Side-chain preferences of a minibinder against bacterial aspartate carbamoyltransferase

A tyrosine on a short strand, next to last in the target chain, is the landmark of this site on bacterial aspartate carbamoyltransferase. Near it lie a methionine, a loop bearing an aspartate, and a helix that presents threonine, histidine and arginine side chains.

The target sequence is: MGSQVMPFDLNKTQHIFQMTDNGGIQLVVVKDSKDTDQISLIRQHLQHEAIRFQSGDFSDPTSLHGTSMPGISELSKGAANIRIEYSELPDGAQIAFMTDDIHLITAIHRWFGAQLSDHGSDATYR

The starting design, a minibinder of 94 residues, is: RRELTEREARRGSRRKARQVKRRVRELAKAGKISERMKQSLNEMADQAANDKSATPEEIVKQWEQQKATLRVFVADIPGLGRFKAFVERAADLV

Co-folded model of the target and the binder:
């Protein structure tokens, strides 16, 4: 459980949720590109998260407020139909979620929207 | 009165869904969102409006979450300017 808690410093990082036509992209980057320790922690954490998502585990490891987020039930059931790809960024990492199933696309958008409402995280459309 | 009945919450939810779909249609006609994004936003609004199992509290929470999502896409929702500017700066980091 400790490794599923956010192991990097949230005050030193920025979280971005991009909604796309076929799903979305979650990006986490450091505010200071010289902070290589935080970059490494971000990359390690997101690699583990991508594996959990692909297995259908969309539970919120940092939530003390409950585990039910909009879209998670659909995403857990449909994870095999979602391409989930981890990539490094120069200052952090990202996870891309891609699918042709409109209902899973909608679930991804609901899930991202809930994160924006609850945490004040950034969002963008491309 | 502060307390929402189930009937009042569902009626308000259906009204909001109609408003959202009208705005989504306008954005698509203006070329600001794709047809796939229009389909997703419409489905999201329909799911919120048609959730027969949702309590009044859950209905209110669902629409607050959808408001955050729609602020990314709809310029004439109050407060979107702040989100849009923040999103544009964050996109420059990618």
């Amino acid at each position: 459980m400790g490794s599923q808690v956010m192991p990097f410093d949230l005050n030193k990082t920025q979280h971005i949720f991009q909604m796309t036509d076929n799903g979305g992209i979650q990006l986490v980057v450091v505010k200071d590109s010289k902070d290589t320790d935080q970059i490494s922690l971000i990359r390690q954490h997101l690699q583990h998260e991508a594996i959990r998502f692909q297995s259908g585990d969309f539970s919120d490891p940092t939530s003390l407020h409950g585990t039910s987020m909009p879209g998670i039930s659909e995403l857990s059931k449909g994870a095999a139909n979602i391409r989930i790809e981890y990539s490094e960024l120069p200052d952090g990492a990202q996870i891309a979620f891609m699918t042709d199933d409109i209902h899973l696309i909608t679930a991804i958008h609901r899930w991202f929207g809930a994160q924006l409402s609850d945490h004040g995280s950034d969002a963008t459309y491309r | 009165r502060r307390e929402l009945t189930e009937r009042e919450a569902r009626r308000g939810s259906r009204r909001k869904a109609r408003q959202v779909k009208r705005r989504v249609r306008e954005l698509a006609k203006a070329g600001k969102i794709s047809e796939r994004m229009k389909q997703s936003l419409n489905e999201m609004a329909d799911q919120a409006a048609n959730d027969k199992s949702a309590t009044p509290e859950e209905i209110v929470k669902q629409w607050e979450q959808q408001k955050a999502t729609l602020r990314v896409f709809v310029a004439d929702i109050p407060g979107l300017g702040r989100f849009k500017a923040f999103v544009e700066r964050a996109a420059d980091l990618v």

The binder initially lays its second helix along the target helix that carries Thr106, His109 and Arg110, while its third helix reaches target Met19 and Tyr125. Nothing is measured in the laboratory: every structure and effect comes from a predictive model. Each trial modifies the current lead, the best design so far, and is compared with it.

Trial 1 changes binder Glu64 to Ile, and computed binding goes down sharply. Glu64 sits in the third helix without a steady target contact, yet the variant cannot be placed on the target with confidence. The contacts do not explain this loss, and the starting design remains the current lead.

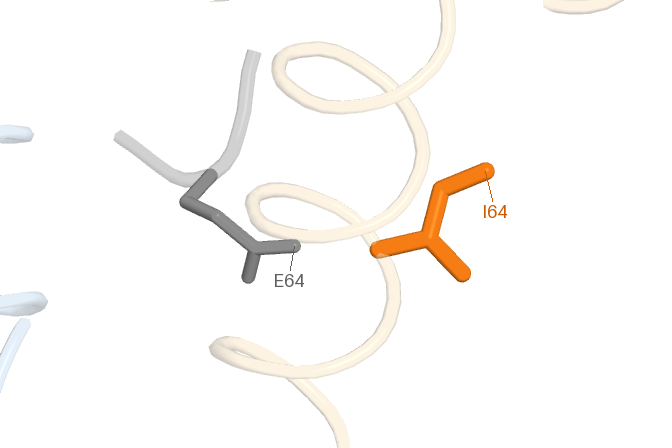
Binder Glu64 to Ile is overlaid on the earlier pose, with the old side chain in gray and the new in orange; target residues, blue in other close-ups, are too distant to appear. The close-ups each come from a single predicted structure, whose polar contacts are dashed; some don't hold up in repeat predictions, and the text doesn't count them.

In trial 2, binder Arg36 to Asn makes the design more likely to bind, by the model. The arginine, early in the second helix, rests against target Asp21 and Ile105, whereas the asparagine forms a hydrogen bond to the backbone of Asp21. A short amide may suit this loop by meeting its main chain directly. Elsewhere, binder Gln47 gains contact with target Arg110, and binder Ser40 loses its hydrogen bond to target Thr106. The variant becomes the current lead.

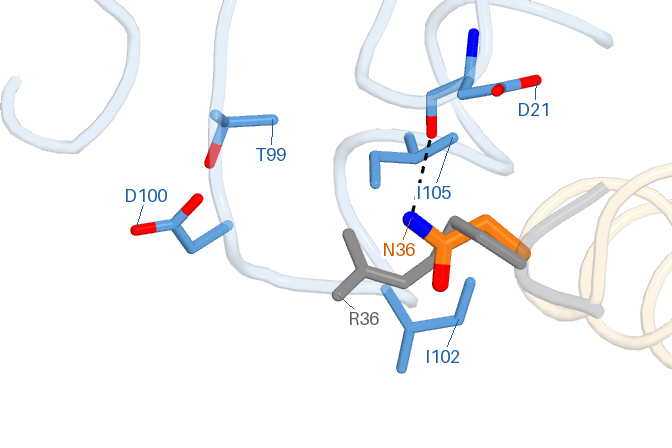
Binder Arg36 to Asn is shown with target Asp21, Ile102 and Ile105.

Trial 3 changes binder Phe73 to Tyr, and computed binding goes down steeply. This third-helix ring moves from target Tyr125 to Met19, but phenylalanine also touches Met19 in the starting design, so the move alone is a poor explanation. The added hydroxyl may be too bulky or too polar for this largely nonpolar patch. The change is dropped.

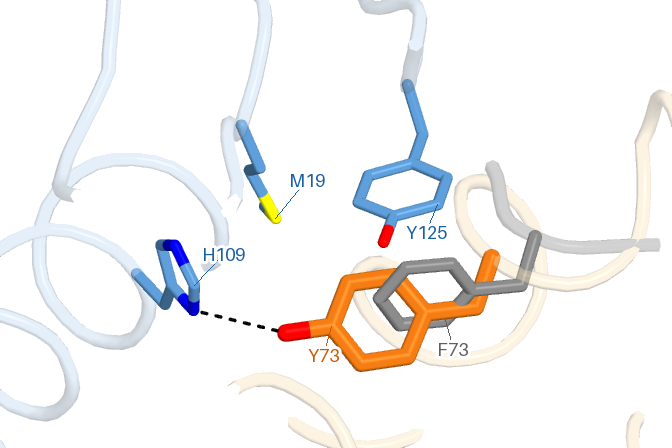
Binder Phe73 to Tyr appears beside target Met19, His109 and Tyr125.

With binder Glu43 to Ala, in trial 4, computed binding goes down. From the second helix, the glutamate forms hydrogen bonds to target His103 and Thr106 and lies against the threonine, which alanine only grazes. A methyl group is probably too short to cover this part of the target helix, and Glu43 stays.

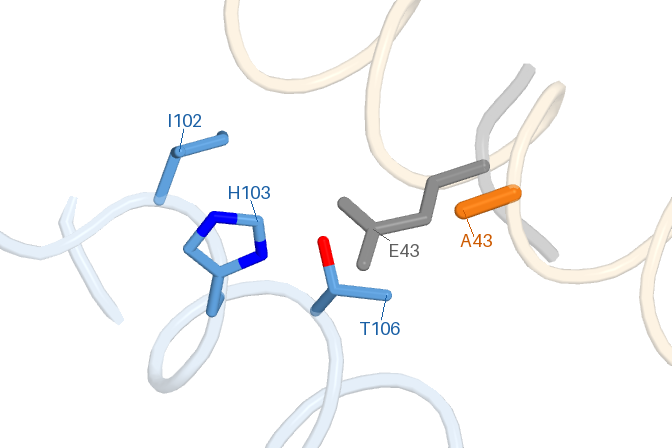
Binder Glu43 to Ala is drawn with target Ile102, His103 and Thr106.

Trial 5 combines binder Met44 to Gln with Thr69 to Val, and computed binding goes up. In the second helix, Met44 touches target His109 and Arg110, while Gln44 touches Thr106 and Arg110. In the third, Val69 keeps the threonine's contact with target Met19. An amide plausibly suits the polar helix face, and a methyl in place of a hydroxyl suits methionine, but neither change can be credited alone. Both enter the current lead.

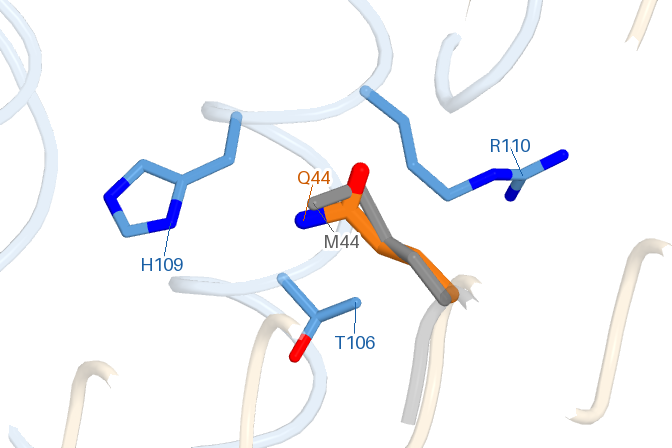
Binder Met44 to Gln is shown with target Thr106, His109 and Arg110.

In trial 6, binder Phe73 to Val leaves the design more likely to bind, by the model. The phenylalanine here leans on target Met19, whereas valine meets Tyr125. Other contacts appear as well: binder Ser34 settles against target Asp21, binder Val72 reaches target Ala123, and binder Asn36 forms a hydrogen bond to target Asn22. Taken with the tyrosine result, this suggests that a compact nonpolar residue lets the surrounding interface sit more closely. Val73 is carried forward.

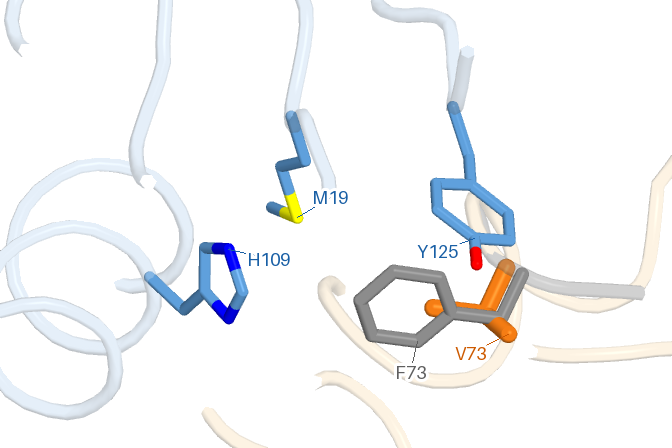
Binder Phe73 to Val appears with target Met19, His109 and Tyr125.

Trial 7 changes binder Ser40 to His, and computed binding goes down by a wide margin. The serine, in the second helix, fits against target Thr106 and forms a hydrogen bond to His109. With histidine, the model finds no reliable arrangement of the complex, probably because a ring needs more room than the facing helices allow. Ser40 is retained.

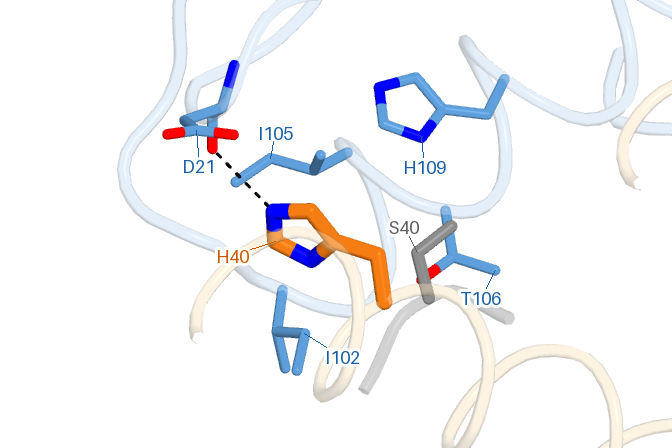
Binder Ser40 to His is drawn among target Ile105, Thr106 and His109.

Trial 8 pairs binder Ile33 to Leu with Gln44 to Asn, and the design is less likely to bind, by the model. Ile33, in the loop before the second helix, rests on target Tyr125, a contact that leucine does not maintain. Asn44 stays against target Arg110 and adds hydrogen bonds to it and to the backbone of Thr106. The lost tyrosine contact may outweigh these bonds, although the changes are not tested separately. Neither is kept.

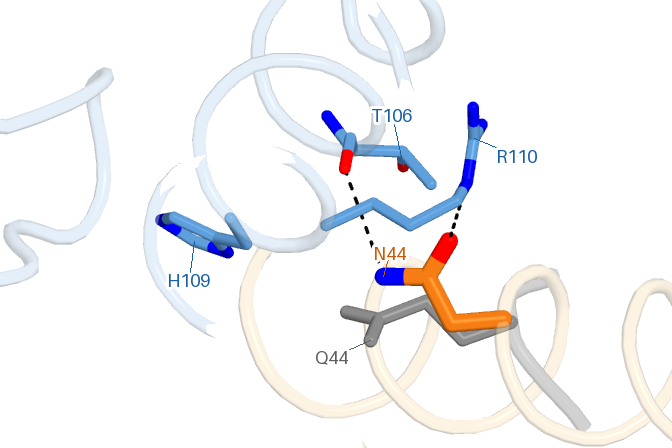
Binder Gln44 to Asn is shown beside target Thr106, His109 and Arg110.

When trial 9 changes binder Ser40 to Arg and Gln65 to Leu, computed binding goes down sharply. The binder adopts a different pose. Position 40 leaves target Thr106 and His109 for Met19 and Arg126, while position 65, in the third helix, leaves target Ala114 for Ile16 and Val29. Crowding at position 40 would agree with the histidine result, but the leucine may contribute. The current lead stands.

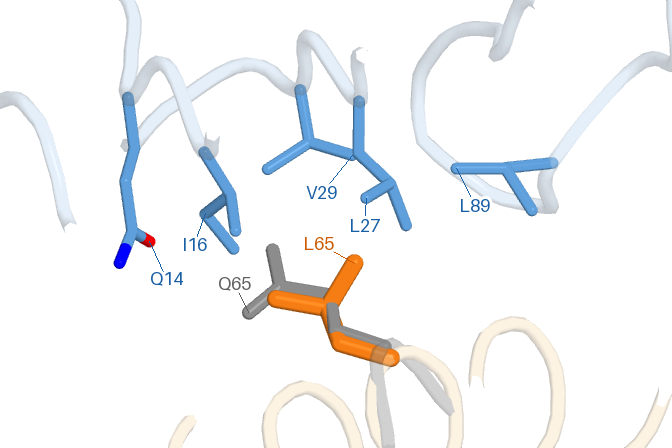
Binder Gln65 to Leu appears near target Ile16, Leu27 and Val29, with the old binder overlaid on the new pose.

In trial 10, binder Ile33 to Val and Ser34 to His make the design far less likely to bind, by the model. In the current lead, Ile33 touches target Tyr125, and Ser34 forms a hydrogen bond to target Asp21 and a backbone hydrogen bond to Tyr125. The variant has no dependable placement. This loop may act as an anchor that either change could disturb, and both are discarded.

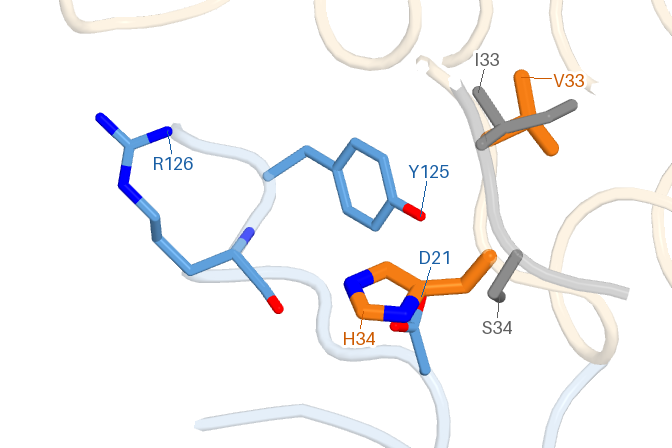
Binder Ile33 to Val and Ser34 to His are overlaid on the earlier pose beside target Asp21, Tyr125 and Arg126.

Trial 11 returns binder Asn36 to Arg, and computed binding stays about level. Hydrogen bonds to target Asn22 and the Asp21 backbone give way to a salt bridge with Asp100 and contact with Ile105. The salt bridge, absent from the starting design, may compensate, so the advantage of asparagine in trial 2 seems to depend on context. Asn36 remains.

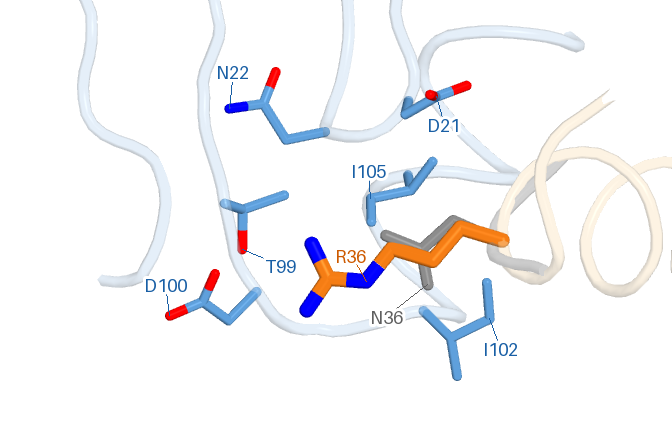
Binder Asn36 to Arg is shown with target Asp21, Asn22, Asp100 and Ile105.

After binder Arg82 to Asp, in trial 12, the design is about as likely to bind, by the model. Neither residue makes a lasting target contact from the fourth helix, which probably explains why reversing the charge matters little. The change is not adopted.

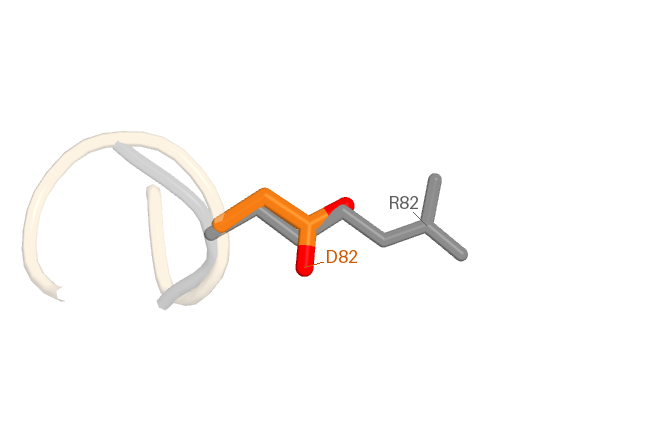
Binder Arg82 to Asp is shown with no target residue near enough to draw.

Trial 13 changes binder Glu43 to Met, and computed binding holds roughly steady. Methionine lies against target His103 and Thr106 without the glutamate's hydrogen bonds. Set beside the alanine result, this suggests that reach and surface coverage matter more here than charge. The current lead keeps Glu43.

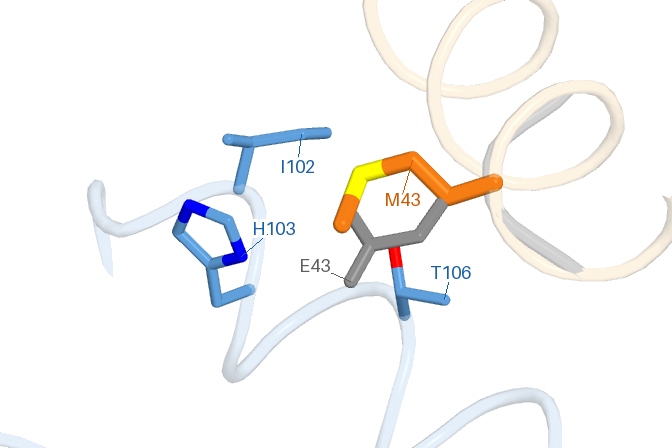
Binder Glu43 to Met appears with target Ile102, His103 and Thr106.

In trial 14, binder Val72 to Ala leaves computed binding essentially unchanged. From the third helix, valine covers target Ala123, Thr124 and Tyr125, whereas alanine only brushes Met19 and Tyr125. Either that coverage is dispensable or a new contact between binder Ala68 and target Leu116 may offset its loss. Val72 stays.

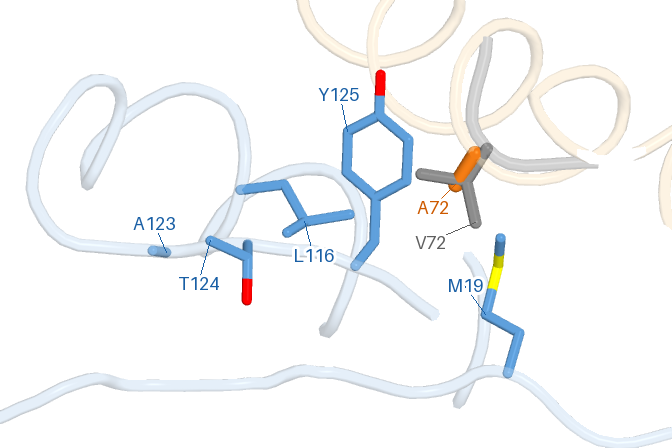
Binder Val72 to Ala is drawn with target Met19, Ala123, Thr124 and Tyr125.

Trial 15 combines binder Ser34 to Arg with Glu64 to Asn, and computed binding goes down. Arg34 still touches target Asp21 but lacks the serine's hydrogen bonds to Asp21 and Tyr125, and forms no salt bridge despite its charge. Asn64 loses a faint contact with target Ser117. The loop bonds are a plausible cause, but trial 1 shows that position 64 can matter by itself. Neither change is retained.

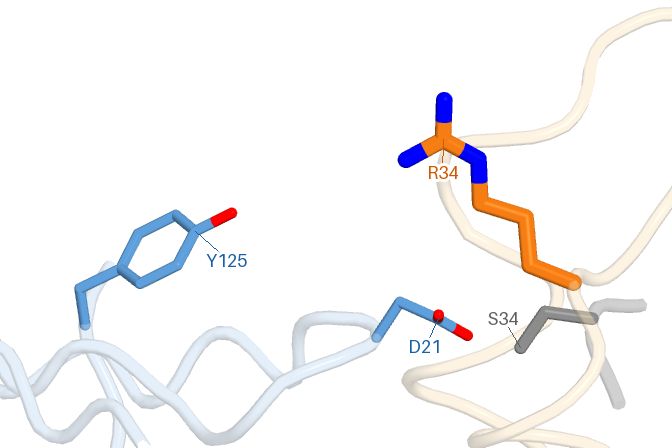
Binder Ser34 to Arg is shown beside target Asp21 and Tyr125.

With binder Gln47 to Met, in trial 16, the design is about equally likely to bind, by the model. Both side chains extend from the second helix to lie against target Arg110. Only glutamine forms a hydrogen bond to it, so that bond appears replaceable. The current lead is unaltered.

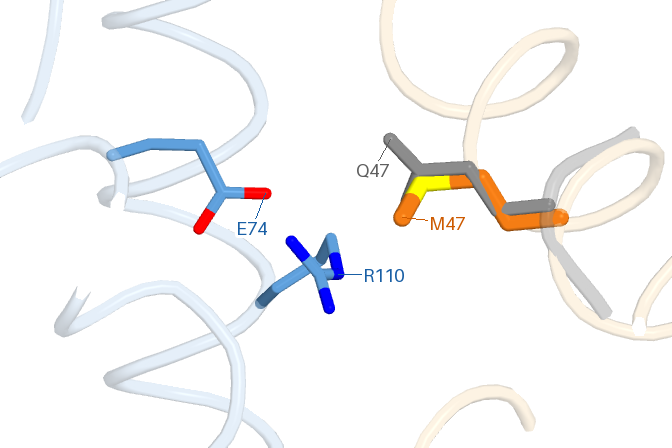
Binder Gln47 to Met appears with target Glu74 and Arg110.

Trial 17 changes binder Gln39 to Ile, and computed binding is much the same. Either residue contacts target Ile102 from the second helix, and a more hydrophobic partner brings no evident benefit. Gln39 is kept.

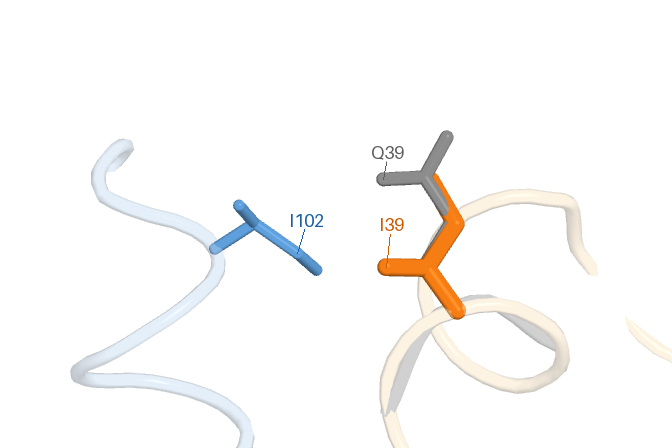
Binder Gln39 to Ile is drawn beside target Ile102.

The best design overall is that of trial 6, which carries Arg36 to Asn, Met44 to Gln, Thr69 to Val and Phe73 to Val. By the model, it is far more likely to bind than the starting design, and its interface is predicted with confidence.

Its sequence is: RRELTEREARRGSRRKARQVKRRVRELAKAGKISENMKQSLNEQADQAANDKSATPEEIVKQWEQQKAVLRVVVADIPGLGRFKAFVERAADLV

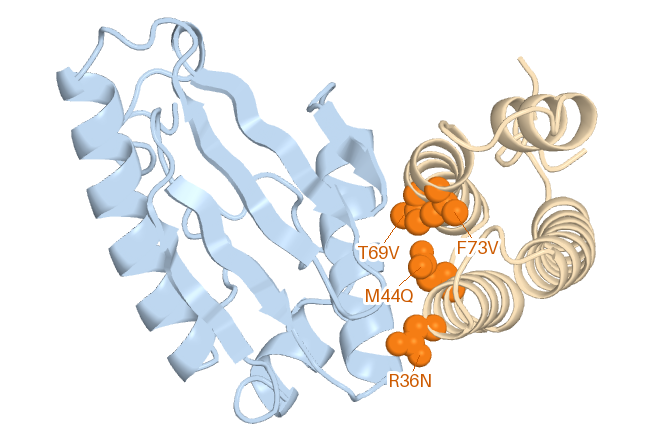
The final complex shows the target in pale blue and the binder in pale orange, with side chains that differ from the start as orange spheres.

Along the target helix, the predictions favor a small residue at binder position 40, where serine meets target Thr106 and His109, and a long one, glutamate or methionine, at position 43 against target His103 and Thr106. Over target Met19 and Tyr125 they favor compact nonpolar side chains, most clearly binder Val73. Binder Val69 on that patch and Gln44 against target Arg110 are supported only as a pair. In the binder loop, they favor keeping Ile33 on target Tyr125 and Ser34 bonded to target Asp21 and Tyr125, with asparagine at nearby position 36 matching or exceeding arginine.

Binder positions 39, 47, 72 and 82 tolerate the replacements tried. The predictions argue against bulk at position 40, alanine at 43, aromatic rings at 73, especially tyrosine, and isoleucine at 64. With less certainty, because those changes come in pairs, they also argue against disturbing the loop at positions 33 and 34.